The target was an HI0074 family nucleotidyltransferase substrate-binding subunit from Bacillaceae.

Target sequence: MNDIIRDAAIQRFEFTFEASWKAAKQYLFDIEGLDIGSPKGVIRSSREVGLLSDDETILALKMVDHRNLTVYTYNEELSIEIFQQLTNYLDLIGKWLKQIKERC

Starting nanobody, numbered sequentially along the chain: QVQLVESGGGLVQAGGSLRLSCAASGSITSDDTMGWYRQAPGKQRELVAAIITGGSTIYADSVKGRFTLSRDNAKNTVYLQMNSLKPEDTAVYYCNVGDDREYWGQGTQVTVSS

All structures and binding outcomes here were computed predictions, and none came from an experiment.

Step 1 changed the binder's aspartate 31 to tyrosine, isoleucine 52 to lysine and aspartate 99 to tyrosine, and the design ranked far worse. Asp31 in CDR1 had formed a salt bridge with target Arg44, Ile52 in CDR2 had rested against target Asp65, and Asp99 in CDR3 had hydrogen-bonded to the backbone of target Lys40. The variant could not be placed reliably, leaving the cause open.

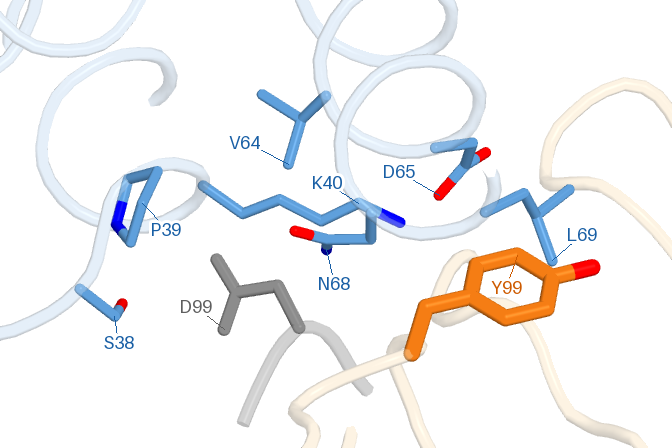
Aspartate 99 to tyrosine, overlaid on the earlier pose near target Lys40 and Asn68, with the old side chain gray, the new one orange and target residues blue. Each close-up shows one of several predicted models, with close polar atoms joined by dashes; the discussion ignores those that don't recur across predictions.

Step 2, again from the starting design, changed threonine 53 to methionine and tyrosine 59 to glutamine. It came out behind in the prediction, with an uncertain pose. In CDR2, Thr53 had hydrogen-bonded to target Lys40 and Asp65 using a hydroxyl that methionine lacks. Tyr59 had bonded to target Asn75 through a backbone hydrogen bond.

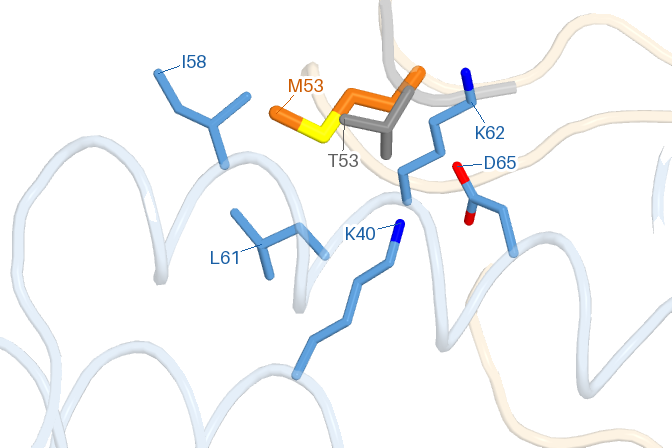
Threonine 53 to methionine, near target Lys40, Leu61 and Asp65.

Step 3 changed glycine 98 to asparagine and aspartate 99 to glycine, and the modelled interaction became much stronger. Both new CDR3 residues only grazed target Lys40, with Asn98 also brushing target Asn68, and Asp99's hydrogen bond was gone. However, binder Asp100 gained a hydrogen bond to target Ser38. Moving the flexible glycine along by one position may have let the loop settle better. This became the best design so far.

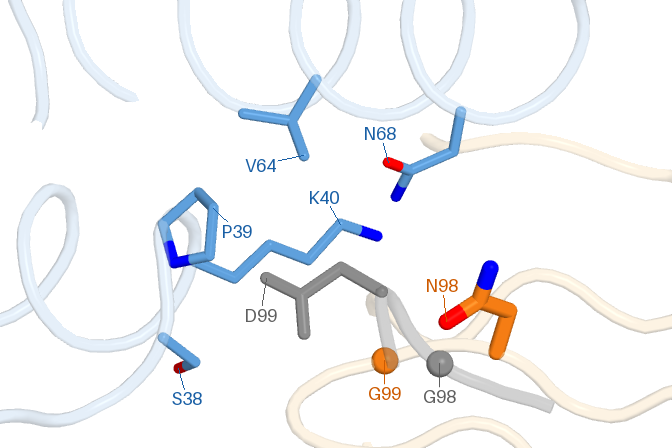
Glycine 98 to asparagine and aspartate 99 to glycine, near target Ser38, Lys40 and Asn68.

Step 4 changed threonine 53 to leucine and glutamate 102 to leucine, a pair predicted to be tolerated, with no real gain. Leu53 traded hydrogen bonds to target Asp65 for packing against target Ile58, Leu61 and Lys62. In CDR3, Leu102 replaced a hydrogen bond to target Tyr72 with packing on Asn68, Leu69 and Tyr72. The pose shifted, and the new nonpolar contacts perhaps offset the polar losses. Neither edit was kept.

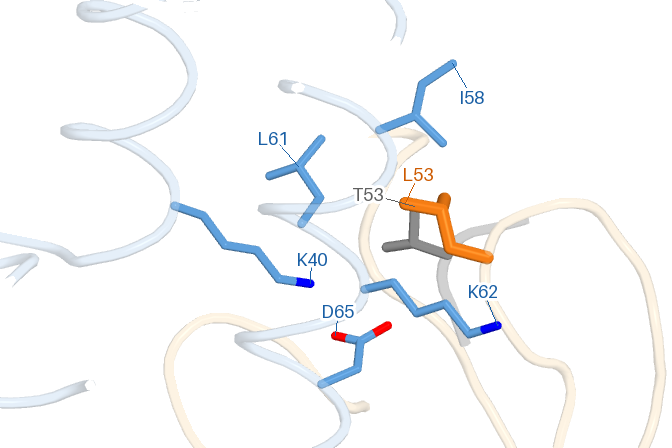
Threonine 53 to leucine, near target Ile58, Leu61, Lys62 and Asp65.

In step 5, threonine 53 to asparagine and isoleucine 58 to valine came out far behind in the prediction. Thr53 had touched target Leu61 and bonded to Asp65, while the binder's Ile58, also in CDR2, had lain against target Leu78. Both edits reduced nonpolar surface, but no dependable pose emerged to show whether that mattered.

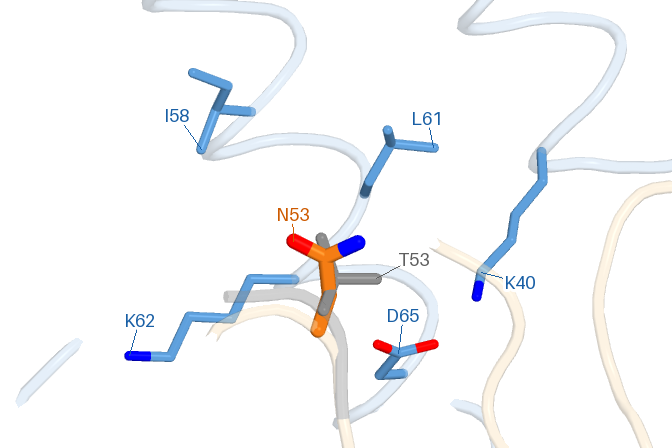
Threonine 53 to asparagine, near target Leu61 and Asp65.

Step 6 changed threonine 53 to serine and glycine 55 to aspartate, and the design ranked worse. Serine kept the hydrogen bonds to target Asp65 but, lacking threonine's methyl group, no longer packed on target Leu61. Position 55 made no lasting contact in either form. The lost packing could have been responsible, as could replacing a flexible CDR2 glycine with an acid.

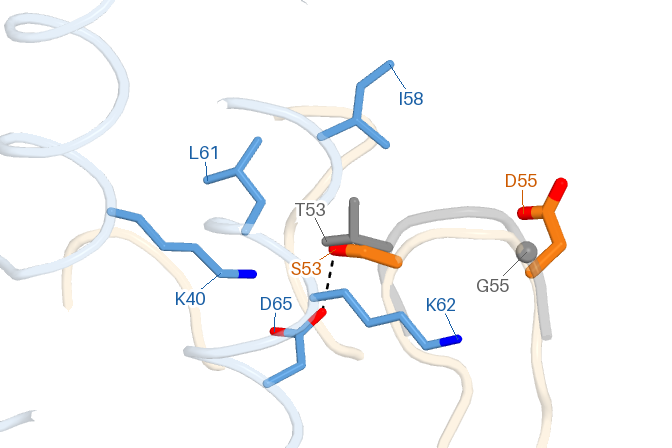
Threonine 53 to serine and glycine 55 to aspartate, near target Leu61 and Asp65.

Step 7 changed aspartate 31 to glutamate and threonine 53 to histidine, edits predicted to be severely damaging. Glutamate lengthened the acid that had paired with target Arg44, and histidine put a ring where a compact side chain had met target Leu61 and Asp65. The model found no convincing placement, so crowding remained only a guess.

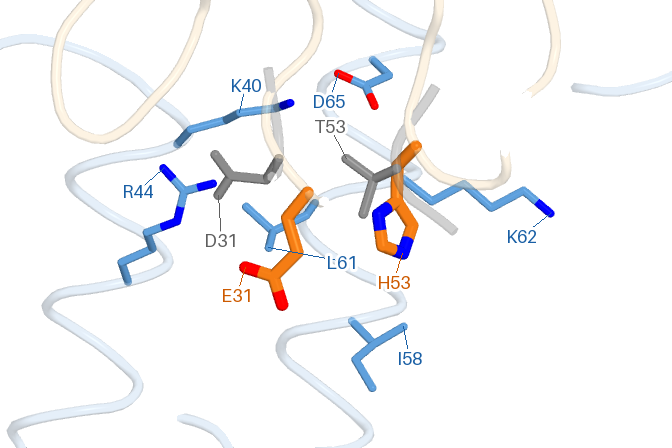
Aspartate 31 to glutamate and threonine 53 to histidine, near target Arg44, Leu61 and Asp65.

Step 8 changed aspartate 31 to tyrosine, threonine 33 to asparagine and isoleucine 52 to leucine, and came out ahead in the prediction. Tyr31 gave up the salt bridge to target Arg44 but retained the backbone hydrogen bond to Lys40 and the packing on Leu61. Asn33 in CDR1 leaned against target Asp65 instead of hydrogen-bonding to it. Leu52 touched target Asp65 and His66, where isoleucine had touched Lys62 and Asp65. Binder Ile58 now reached target Leu69, and framework Leu47 reached target Tyr72. Broader packing plausibly outweighed the lost polar bonds, though no edit could be credited alone. All three joined the step 3 edits in the new best design so far.

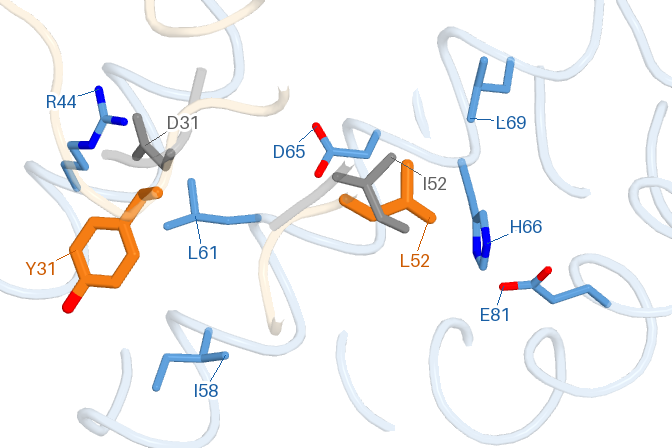
Isoleucine 52 to leucine and aspartate 31 to tyrosine, near target Arg44, Leu61, Asp65 and His66.

With step 9, leucine 52 to valine and asparagine 98 to tyrosine, the modelled interaction became much weaker. The shorter valine still touched target Asp65 but not His66, and binder Ile58 lost target Leu69. Tyr98 preserved the backbone hydrogen bond to target Lys40 and packed on Asn68, but binder Asp100 lost its bond to the backbone of target Gly41. Either loop might have been at fault.

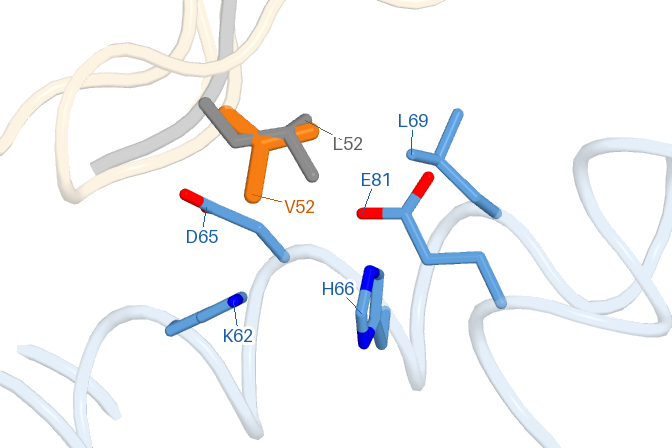
Leucine 52 to valine, near target Asp65, His66 and Leu69.

Step 10 changed leucine 52 to isoleucine, threonine 53 to proline and glycine 54 to leucine. The design ranked far worse and had no trustworthy pose. Proline lacks both the hydroxyl and the backbone NH with which Thr53 could bond to target Asp65, and replacing the neighbouring glycine probably stiffened CDR2 further.

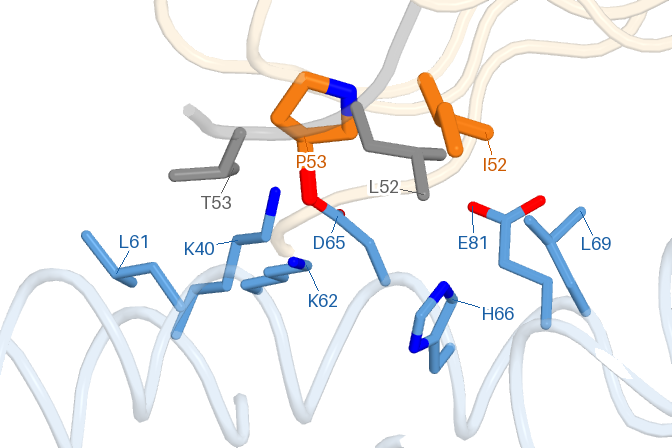
Leucine 52 to isoleucine and threonine 53 to proline, near target Lys62, Asp65 and His66.

Step 11 changed threonine 29 to phenylalanine, tyrosine 31 to threonine and leucine 52 to isoleucine, a combination expected to hurt greatly. In CDR1, Phe29 lay against target Arg44, which threonine had only skimmed. Thr31 hydrogen-bonded to that arginine but lost tyrosine's contacts with target Lys40 and Leu61. Ile52 added target Lys62 to its neighbours, while binder Leu47 and Ile58 lost target Tyr72 and Leu69, respectively. The gains at Arg44 apparently could not make up for the losses.

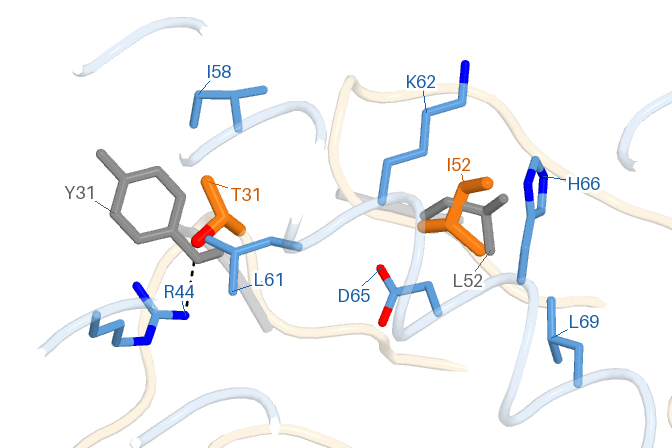
Leucine 52 to isoleucine and tyrosine 31 to threonine, near target Arg44, Leu61, Asp65 and Leu69.

Step 12, asparagine 33 to serine, threonine 53 to proline and serine 56 to threonine, weakened the modelled interaction. Ser33 gained a hydrogen bond to target Asp65, and Thr56 in CDR2 gained one to target Lys62. Pro53 still packed on target Leu61 and Lys62 but made no bonds to Asp65, a likely cost. Binder Asp100 also lost its bond to target Gly41.

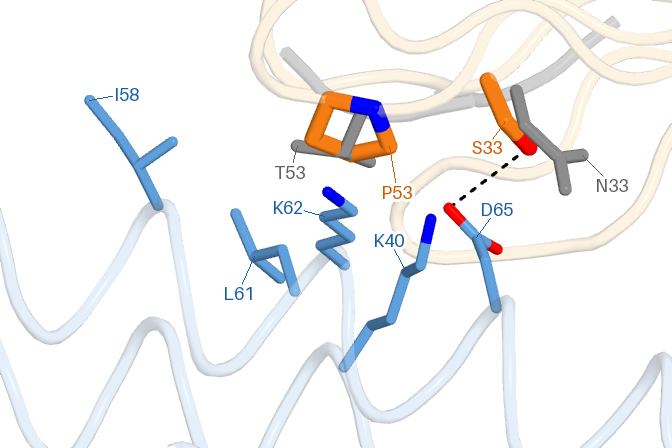
Threonine 53 to proline and asparagine 33 to serine, near target Leu61, Lys62 and Asp65.

Step 13 changed threonine 29 to phenylalanine and asparagine 33 to serine, and the ranking was essentially unchanged. Phe29 again rested on target Arg44, and Ser33 replaced packing on target Asp65 with a hydrogen bond, while the bond from binder Asp100 to target Gly41 disappeared. The pair appeared tolerated but was not carried forward.

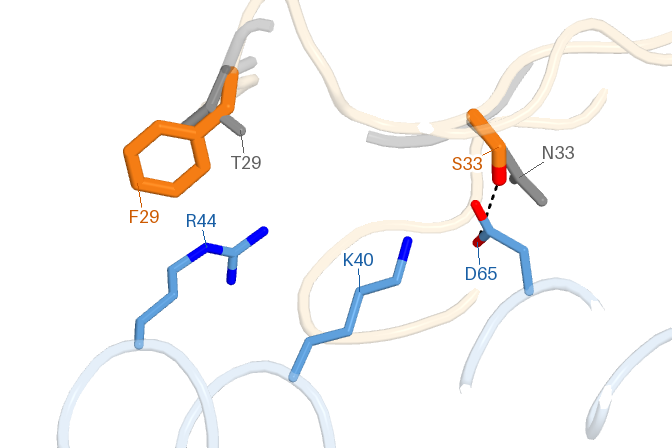
Asparagine 33 to serine and threonine 29 to phenylalanine, near target Arg44 and Asp65.

In step 14, asparagine 33 to serine, glycine 54 to leucine and isoleucine 58 to valine ranked worse. Ser33 bonded to target Asp65 as before, and Leu54 found new packing on target Ile58 and Lys62. The shorter Val58 kept target Leu78 but missed Leu69, and binder Leu52 lost target His66. Since serine had been tolerated in step 13, the CDR2 edits were the likelier cause.

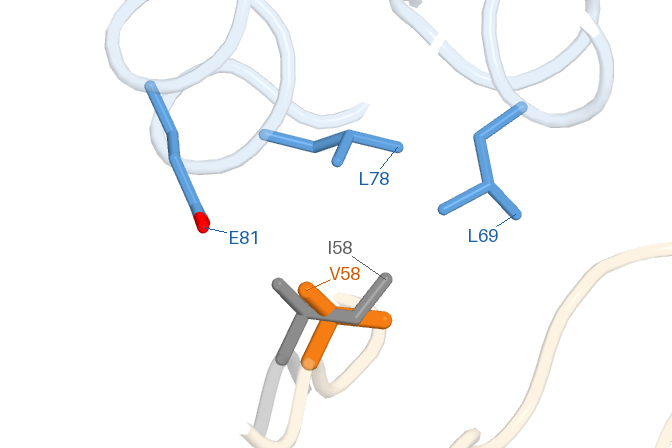
Isoleucine 58 to valine, near target Leu69 and Leu78.

Step 15 changed threonine 29 to phenylalanine and leucine 52 to isoleucine, and fell far behind in the prediction. Phe29 packed on target Arg44 as it had in the neutral step 13, which cast suspicion on Ile52. That residue kept target Asp65 and His66 and added Lys62, so its own contacts did not explain the drop. Isoleucine branches closer to the backbone than leucine and may have repositioned CDR2, as binder Ile58 again lost target Leu69.

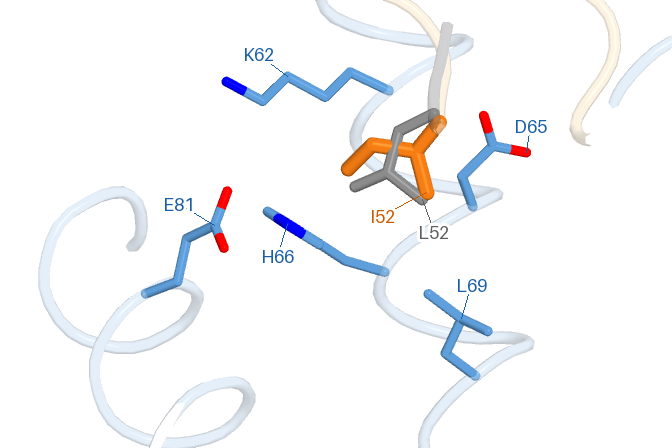
Leucine 52 to isoleucine, near target Lys62, Asp65, His66 and Leu69.

Step 16 changed leucine 52 to isoleucine, threonine 53 to serine and isoleucine 58 to valine, which together were predicted to be very damaging. Ser53 preserved threonine's contacts. Ile52 exchanged target His66 for Lys62 and Leu69, Val58 touched only target Leu78, and binder Asp100 lost target Gly41. Although each edit was conservative, the combination seemed to disturb the fit of CDR2.

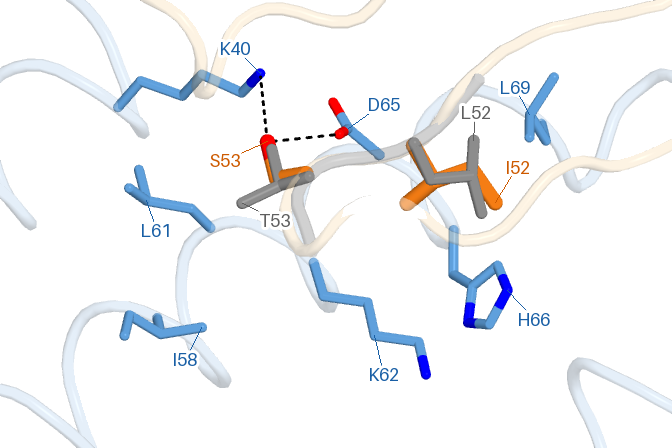
Threonine 53 to serine and leucine 52 to isoleucine, near target Lys62, Asp65, His66 and Leu69.

The best design overall came from step 8, carrying Tyr31, Asn33, Leu52, Asn98 and Gly99. It ranked far better than the start, with a confidently predicted interface.

Final sequence: QVQLVESGGGLVQAGGSLRLSCAASGSITSYDNMGWYRQAPGKQRELVAAILTGGSTIYADSVKGRFTLSRDNAKNTVYLQMNSLKPEDTAVYYCNVNGDREYWGQGTQVTVSS

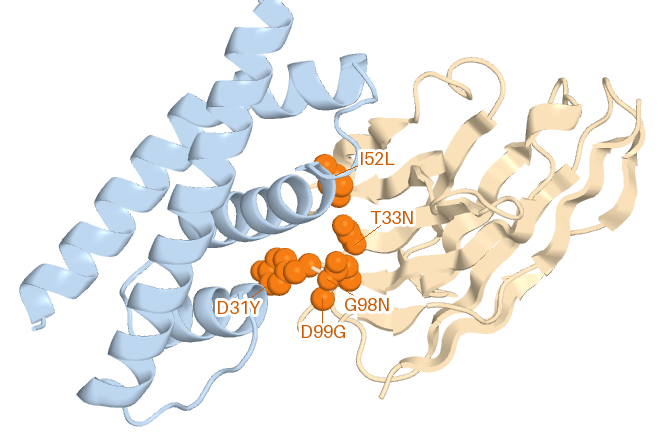
The whole final complex, with the target pale blue, the binder pale orange and side chains that differ from the start as orange spheres.

The predictions favored a close CDR2 fit against the target's helical surface from Leu61 to Leu69. That meant leucine at binder position 52 against Asp65 and His66, threonine at 53 combining packing with hydrogen bonds to Asp65, and isoleucine at 58 spanning Leu69 and Leu78. Around target Lys40, Gly41 and Arg44, they favored Tyr31, the Asn98 and Gly99 pair, and acids at 32 and 100 forming salt bridges with the arginine. Position 33 accepted a small polar side chain beside target Asp65. The framework contributed too, with Tyr37 and Leu47 on target Tyr72, Asp61 bonding to the target's backbone from Asn75 to Glu77, and Lys64 pairing with Glu77.

The predictions argued against replacing Leu52 with isoleucine or valine, shortening Ile58, or giving up Gly54 or Gly55, although all were tested only alongside other edits. No variant replacing Thr53 came out ahead, and only the one with leucine held level, in a shifted pose. Added contacts did not by themselves improve the ranking, and designs that lost the packing of binder Ile58 on target Leu69 consistently ranked worse.